Student: The target is a HesB-like protein from Desulfobacteraceae: MITVSKSAQEQVSAYFKNNQQDPQPIRIFVTSTCSGQSLSMALDKVTPEDSVFTHEGVDYIMETSLLEQAKPVEVEYTGTGFNITSKLELAGGCGSCGSSGSCCE

The starting nanobody is: QVQLVESGGGLVQPGGSLRLSCAASGFNFEVYKMNWVRQPPGKGLEWVSDINAIGTKTTYVDSVEGRFTIIRDNDKKMVYLQMTSLKTEDTAVYYCAKDLPFQAPGSYEHEGQGTQVTVSS

This is the structural model for those sequences.
């Protein structure tokens, strides 16, 4: 349901090693930016509302209700960043706004 | 929601000392690397220092090494920057910033208003 590419797993492991830190759960969630909604990853704690998927000793978590809408979820690393794909329809964002400052359209 | 509130800035003479504080809330503070960054007048953001989640590894930009010390208190969810031997070049707005581990290397997020440090005779 949540798949994580080998390249993405290697980058996650490198992050924890570089910080001298034991692996922590990684939450996949919807975030909003000026460019729109997307899926992002952050460090977080597991809750009863989460589904947990373990890859190479690292737990990847997502709220169960969100996962049911988004599955299948794929996490990849492109060499410049993480790419998360899913079946979830994400709202078109507030595009880049002019100097007048409005982000939402 | 991430909240970072900086304080402790002020006007000091060259050679003086200040201790900046950053109060963090709205995220799992103890698992994130934390940073201090600064914005000198008319310039972009400049990274100053970081400290790993457990406080065992600190790094500094060369211009402040030996003068600044980054400290964290995970129980109080605080980050500090102890500044000594201040120079006019240290004049800036100082921000603390949460690391963004799954973005481009060296990415961080600052949310606060910052605290002004002015070093002037």
């Amino acid at each position: 349901m949540i798949t994580v590419s080998k390249s993405a797993q290697e980058q996650v492991s490198a992050y924890f090693k570089n910080n001298q830190q034991d692996p922590q759960p990684i939450r996949i969630f919807v975030t909003s930016t000026c460019s729109g909604q997307s899926l992002s990853m952050a460090l977080d704690k597991v809750t009863p509302e989460d589904s947990v998927f373990t890859h190479e000793g690292v737990d990847y978590i997502m709220e169960t209700s969100l996962l049911e809408q988004a599955k299948p979820v794929e996490v990849e690393y492109t060499g410049t960043g993480f790419n998360i794909t899913s079946k979830l329809e994400l709202a078109g964002g507030c595009g880049s706004c002019g100097s007048s400052g409005s982000c939402c359209e | 929601q991430v909240q970072l509130v900086e304080s402790g800035g002020g006007l000091v003479q060259p050679g003086g000392s200040l201790r900046l504080s950053c109060a963090a809330s709205g995220f799992n503070f103890e698992v994130y690397k934390m940073n201090w960054v600064r914005q000198p007048p008319g310039k972009g953001l400049e990274w100053v220092s970081d400290i790993n989640a457990i406080g065992t590894k600190t790094t500094y930009v060369d211009s402040v090494e030996g003068r600044f010390t980054i400290i964290r208190d995970n129980d109080k969810k605080m980050v500090y920057l102890q500044m000594t031997s201040l120079k006019t070049e240290d004049t800036a707005v100082y921000y603390c910033a949460k690391d963004l581990p799954f973005q481009a290397p060296g990415s961080y997020e600052h949310e606060g208003q910052g605290t002004q440090v002015t070093v002037s005779s």

Tutor: Every structure and outcome here is predicted, and none is measured.

Student: Numbering sequentially along each chain, what does the binder substitution F102L do?

Tutor: It is inferior to the start by the score. Phe102 nestles among the target's Val12, Ile26, Met41, Ala42, Leu43 and Phe82. With leucine, the binder cannot be placed reliably, perhaps because the smaller side chain underfills this hydrophobic pocket.

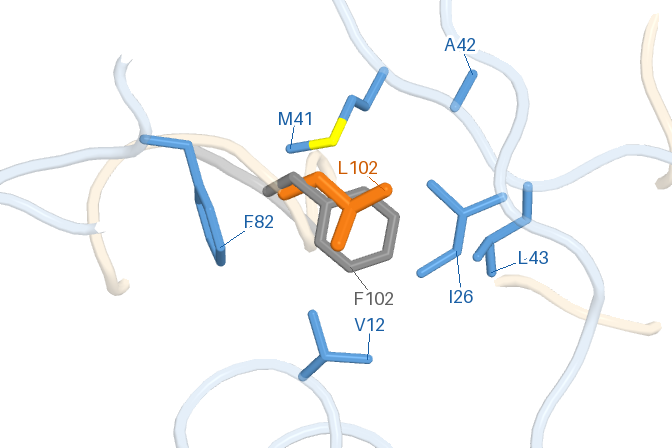
F102L, with the old side chain gray, the new one orange, and target Val12, Ile26, Met41, Ala42, Leu43 and Phe82 blue. In every panel, a dashed line is a polar contact in that particular model; the text follows the consensus of the predictions, so the two can differ.

Student: And D99T?

Tutor: By the score it is inferior, and its binding position is uncertain. Asp99 only grazes target Tyr15, so the contacts don't explain why.

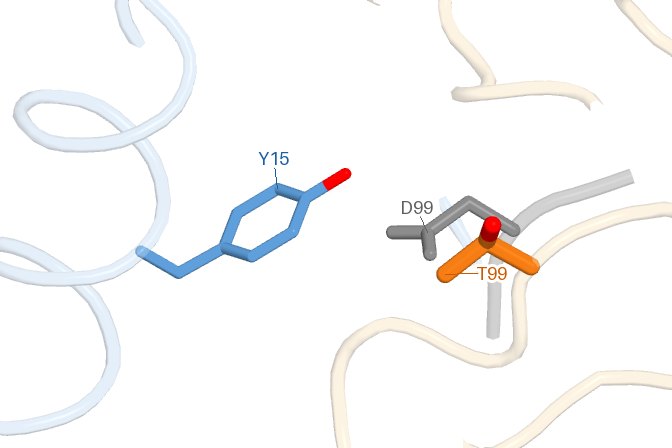
D99T beside target Tyr15.

Student: What about Y32S?

Tutor: That design is far inferior. Tyr32 rests against target Leu43 and hydrogen-bonds to its backbone. Serine keeps a hydroxyl but probably lacks the reach for either job, and no dependable complex emerges. The start remains the reference, our best design so far.

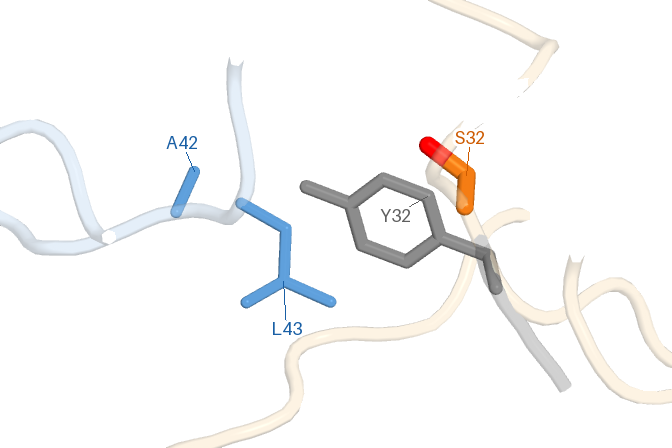
Y32S with target Ala42 and Leu43.

Student: How does N28P fare?

Tutor: It is superior by the score and becomes the reference. Asn28 hardly reaches target Lys45, whereas proline packs against it. Binder Glu30 also gains a salt bridge to Lys45, while Ile54 and Phe102 pick up target Gln20 and Tyr15, respectively. Proline's rigid ring may hold the loop in a shape that suits this surface.

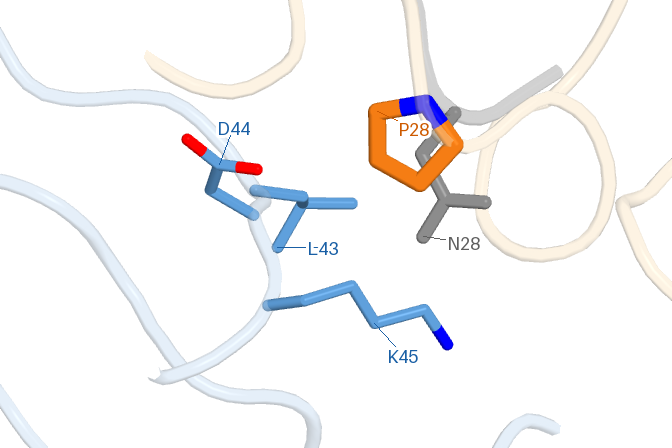
N28P with target Leu43, Asp44 and Lys45.

Student: With Pro28 in place, what does I54N do?

Tutor: The score is about level, so Ile54 stays. Asparagine trades packing against target Gln20 for a hydrogen bond to its backbone, apparently an even exchange.

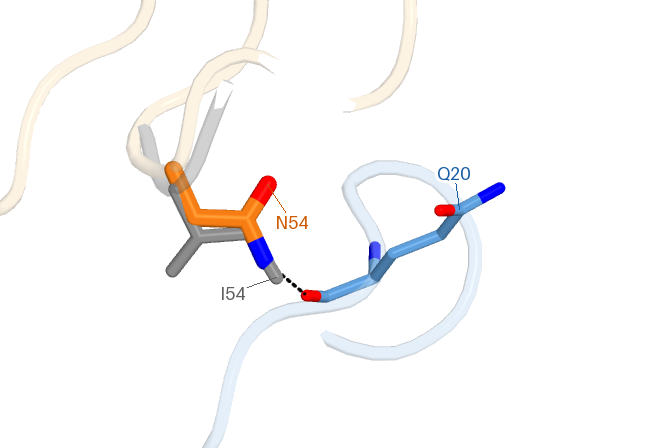
I54N beside target Gln20.

Student: And A53N?

Tutor: It roughly ties with the reference and is not kept. Asparagine lies against target Gln21, which alanine only brushes, and binder Lys33 and Lys57 gain contacts with target Asn19 and Gln20, respectively. However, Gln20 loses its packing with binder Ile54 and its hydrogen bond with Thr56, which may cancel those gains.

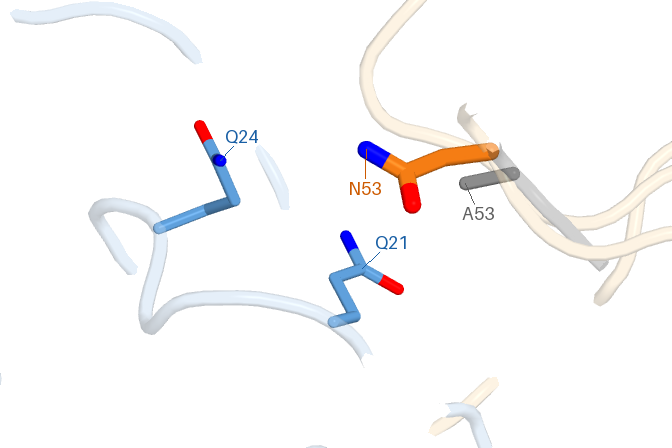
A53N with target Gln21 and Gln24.

Student: What happens with I54W?

Tutor: The result is inferior by the score. Tryptophan leans on target Gln21 instead of Gln20, while binder Ala53 gains packing with Gln21 and Lys57 with Gln20. The bulky ring may shift the loop unfavorably despite these additions.

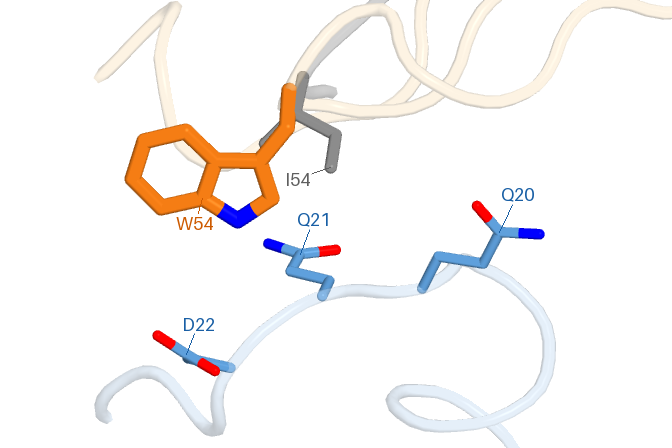
I54W with target Gln20, Gln21 and Asp22.

Student: How about P28G?

Tutor: By the score, it is far inferior. Glycine gives up the packing against target Lys45 and finds no lasting partner. The Ile54 and Phe102 contacts that arrived with proline also go, although binder Asp99 gains a hydrogen bond to target Tyr15. A more flexible loop is a plausible cause.

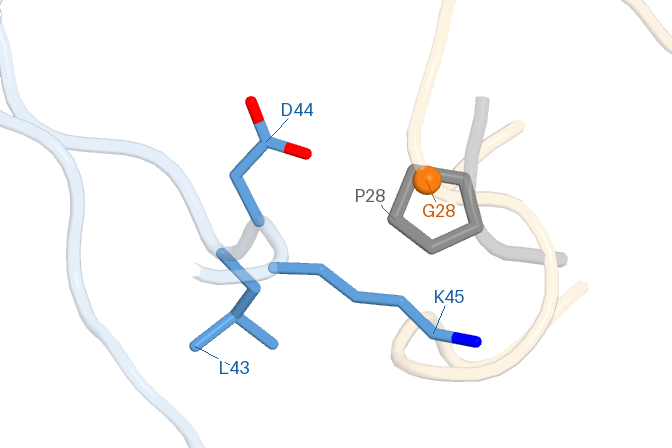
P28G with target Leu43, Asp44 and Lys45.

Student: And F102P?

Tutor: This design is far inferior, with no trustworthy placement on the target. Proline removes the aromatic ring from the hydrophobic pocket and may also distort the loop's backbone.

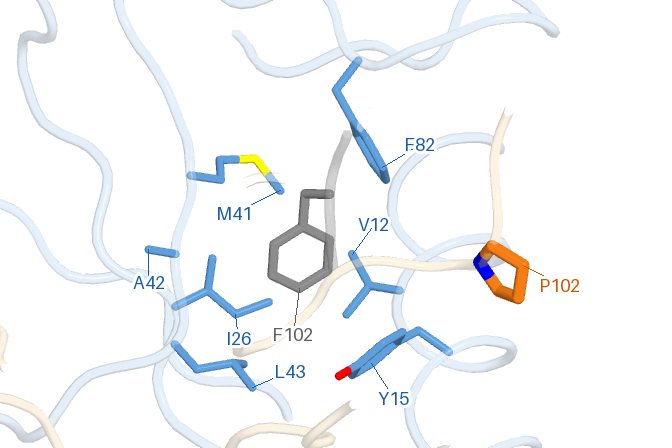
F102P laid onto the earlier design's pose, with target Val12, Tyr15, Ile26, Met41, Ala42, Leu43 and Phe82.

Student: What does N52S do?

Tutor: It makes the design inferior by the score. Asn52 hydrogen-bonds to the backbone of target Asn19, which the shorter serine scarcely reaches. Binder Ile54 also leaves target Gln20, and a new hydrogen bond from Asp99 to target Tyr15 seems not to compensate.

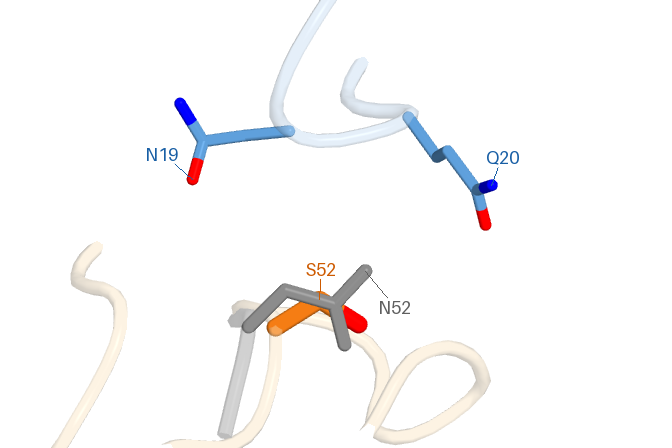
N52S with target Asn19 and Gln20.

Student: What about F102I?

Tutor: It is far inferior, and the binder's position is again uncertain. Isoleucine is hydrophobic, but branched and smaller than phenylalanine. Together with leucine and proline, it suggests that the pocket prefers a large, flat ring.

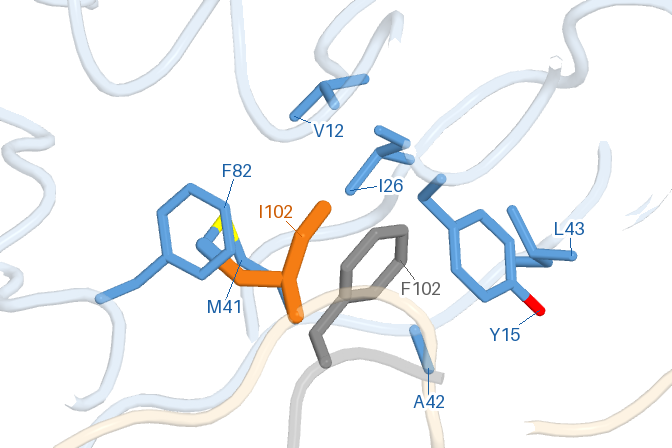
F102I with target Val12, Tyr15, Ile26, Met41, Ala42, Leu43 and Phe82.

Student: The reference still carries only N28P. What if V31L is added?

Tutor: That is superior by the score, and Leu31 is carried forward. It keeps valine's backbone hydrogen bond to target Gln21 and its packing with Gln24 and Leu43, and extends to Asp44. The longer reach probably helps, even though binder Ile54 loses its hold on target Gln20.

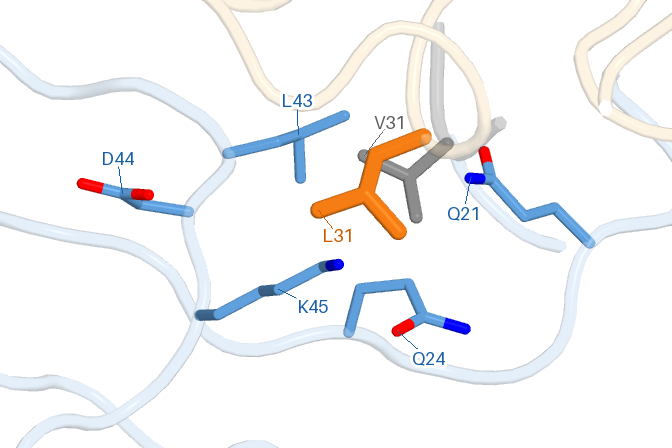
V31L with target Gln21, Gln24, Leu43, Asp44 and Lys45.

Student: And K57L?

Tutor: Superior by the score, this design becomes the reference. Lys57 hydrogen-bonds to the backbone of target Asn18, whereas leucine settles against Asn19 and Gln20. Binder Ile54 returns to Gln20, while Phe102 loses target Ala42. Even polar residues offer carbon atoms to pack against, which may be why leucine suits this spot.

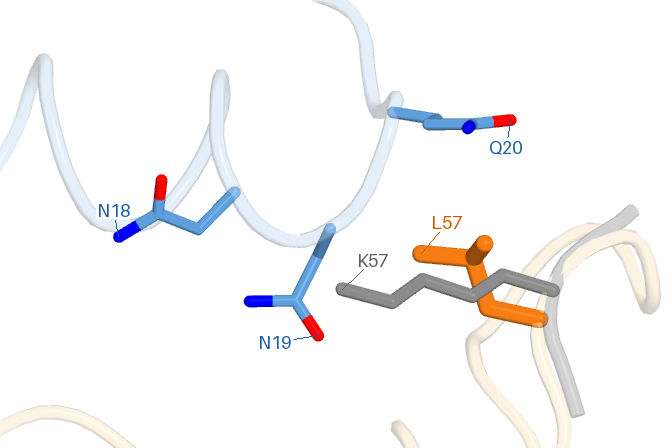
K57L with target Asn18, Asn19 and Gln20.

Student: How does L57Y compare?

Tutor: It is far inferior to the reference. Tyrosine keeps target Gln20 but loses Asn19, and binder Ile54 comes off Gln20. Binder Asp99 gains a hydrogen bond to target Tyr15 and Phe102 regains Ala42, but the tyrosine ring seems to fit this shallow contact poorly.

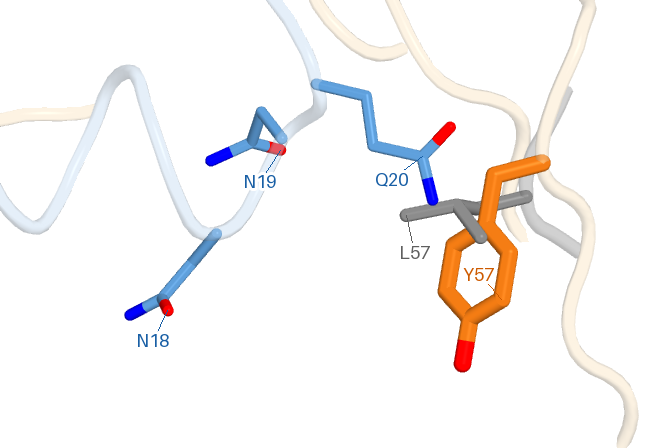
L57Y with target Asn18, Asn19 and Gln20.

Student: What about P28L?

Tutor: By the score, it is inferior. Leucine touches target Asp44 as well as Lys45, but binder Glu30 loses its salt bridge to Lys45. Glycine fares poorly without that loss, so proline's rigidity may matter too.

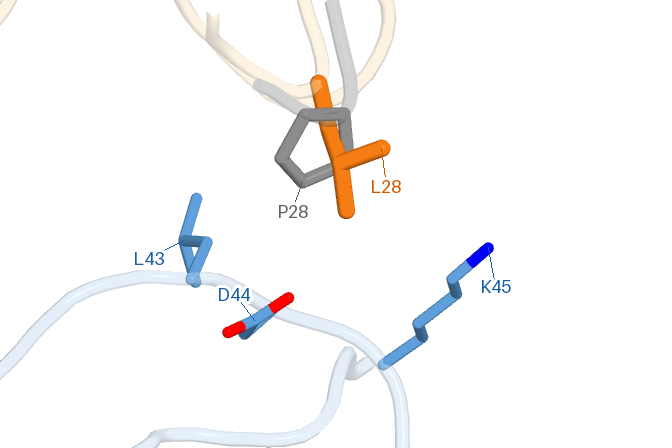
P28L with target Leu43, Asp44 and Lys45.

Student: And L31W?

Tutor: The design is inferior by the score. Tryptophan keeps leucine's contacts and adds target Pro25 and Lys45. Yet the binder's Glu30 salt bridge disappears and Leu57 leaves target Asn19, so the extra bulk may disrupt more than it contributes.

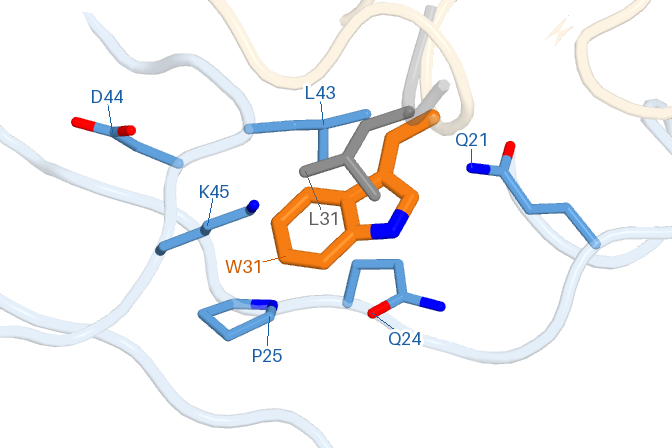
L31W with target Gln21, Gln24, Pro25, Leu43, Asp44 and Lys45.

Student: Which design is best overall?

Tutor: The one combining N28P, V31L and K57L, which is far superior to the start by the score and has a confidently predicted interface: QVQLVESGGGLVQPGGSLRLSCAASGFPFELYKMNWVRQPPGKGLEWVSDINAIGTLTTYVDSVEGRFTIIRDNDKKMVYLQMTSLKTEDTAVYYCAKDLPFQAPGSYEHEGQGTQVTVSS

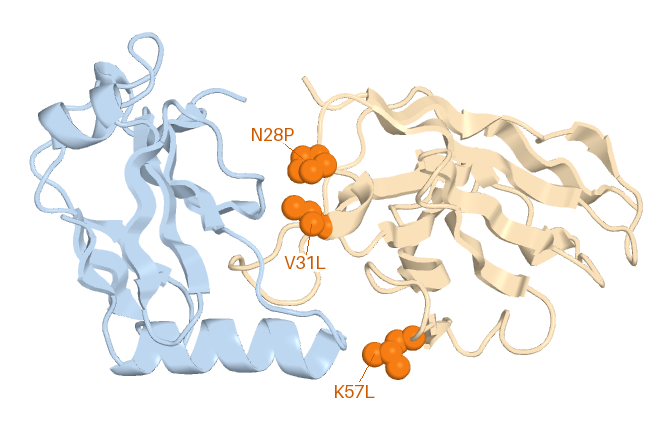
The final complex, with the target pale blue, the binder pale orange and side chains that differ from the start as orange spheres.

Student: So what does this target want from a binder?

Tutor: The predictions favor two aromatic anchors on the binder: Phe102 in the hydrophobic pocket, and Tyr32 against target Leu43 with a hydrogen bond to its backbone. Nearby, they favor rigid Pro28 against target Lys45, leaving Glu30 its salt bridge, and medium-sized, nonpolar Leu31. Along target Asn19 and Gln20, they favor Asn52 for hydrogen bonding and Leu57 for packing. Binder Thr56 and Pro101 also make contacts, though no substitution tests them, and positions 53 and 54 each tolerate asparagine.

They disfavor shrinking either anchor or Asn52, replacing Pro28 with glycine or leucine, putting threonine at 99, and placing bulky aromatics at 31, 54 or 57, even when that adds contacts.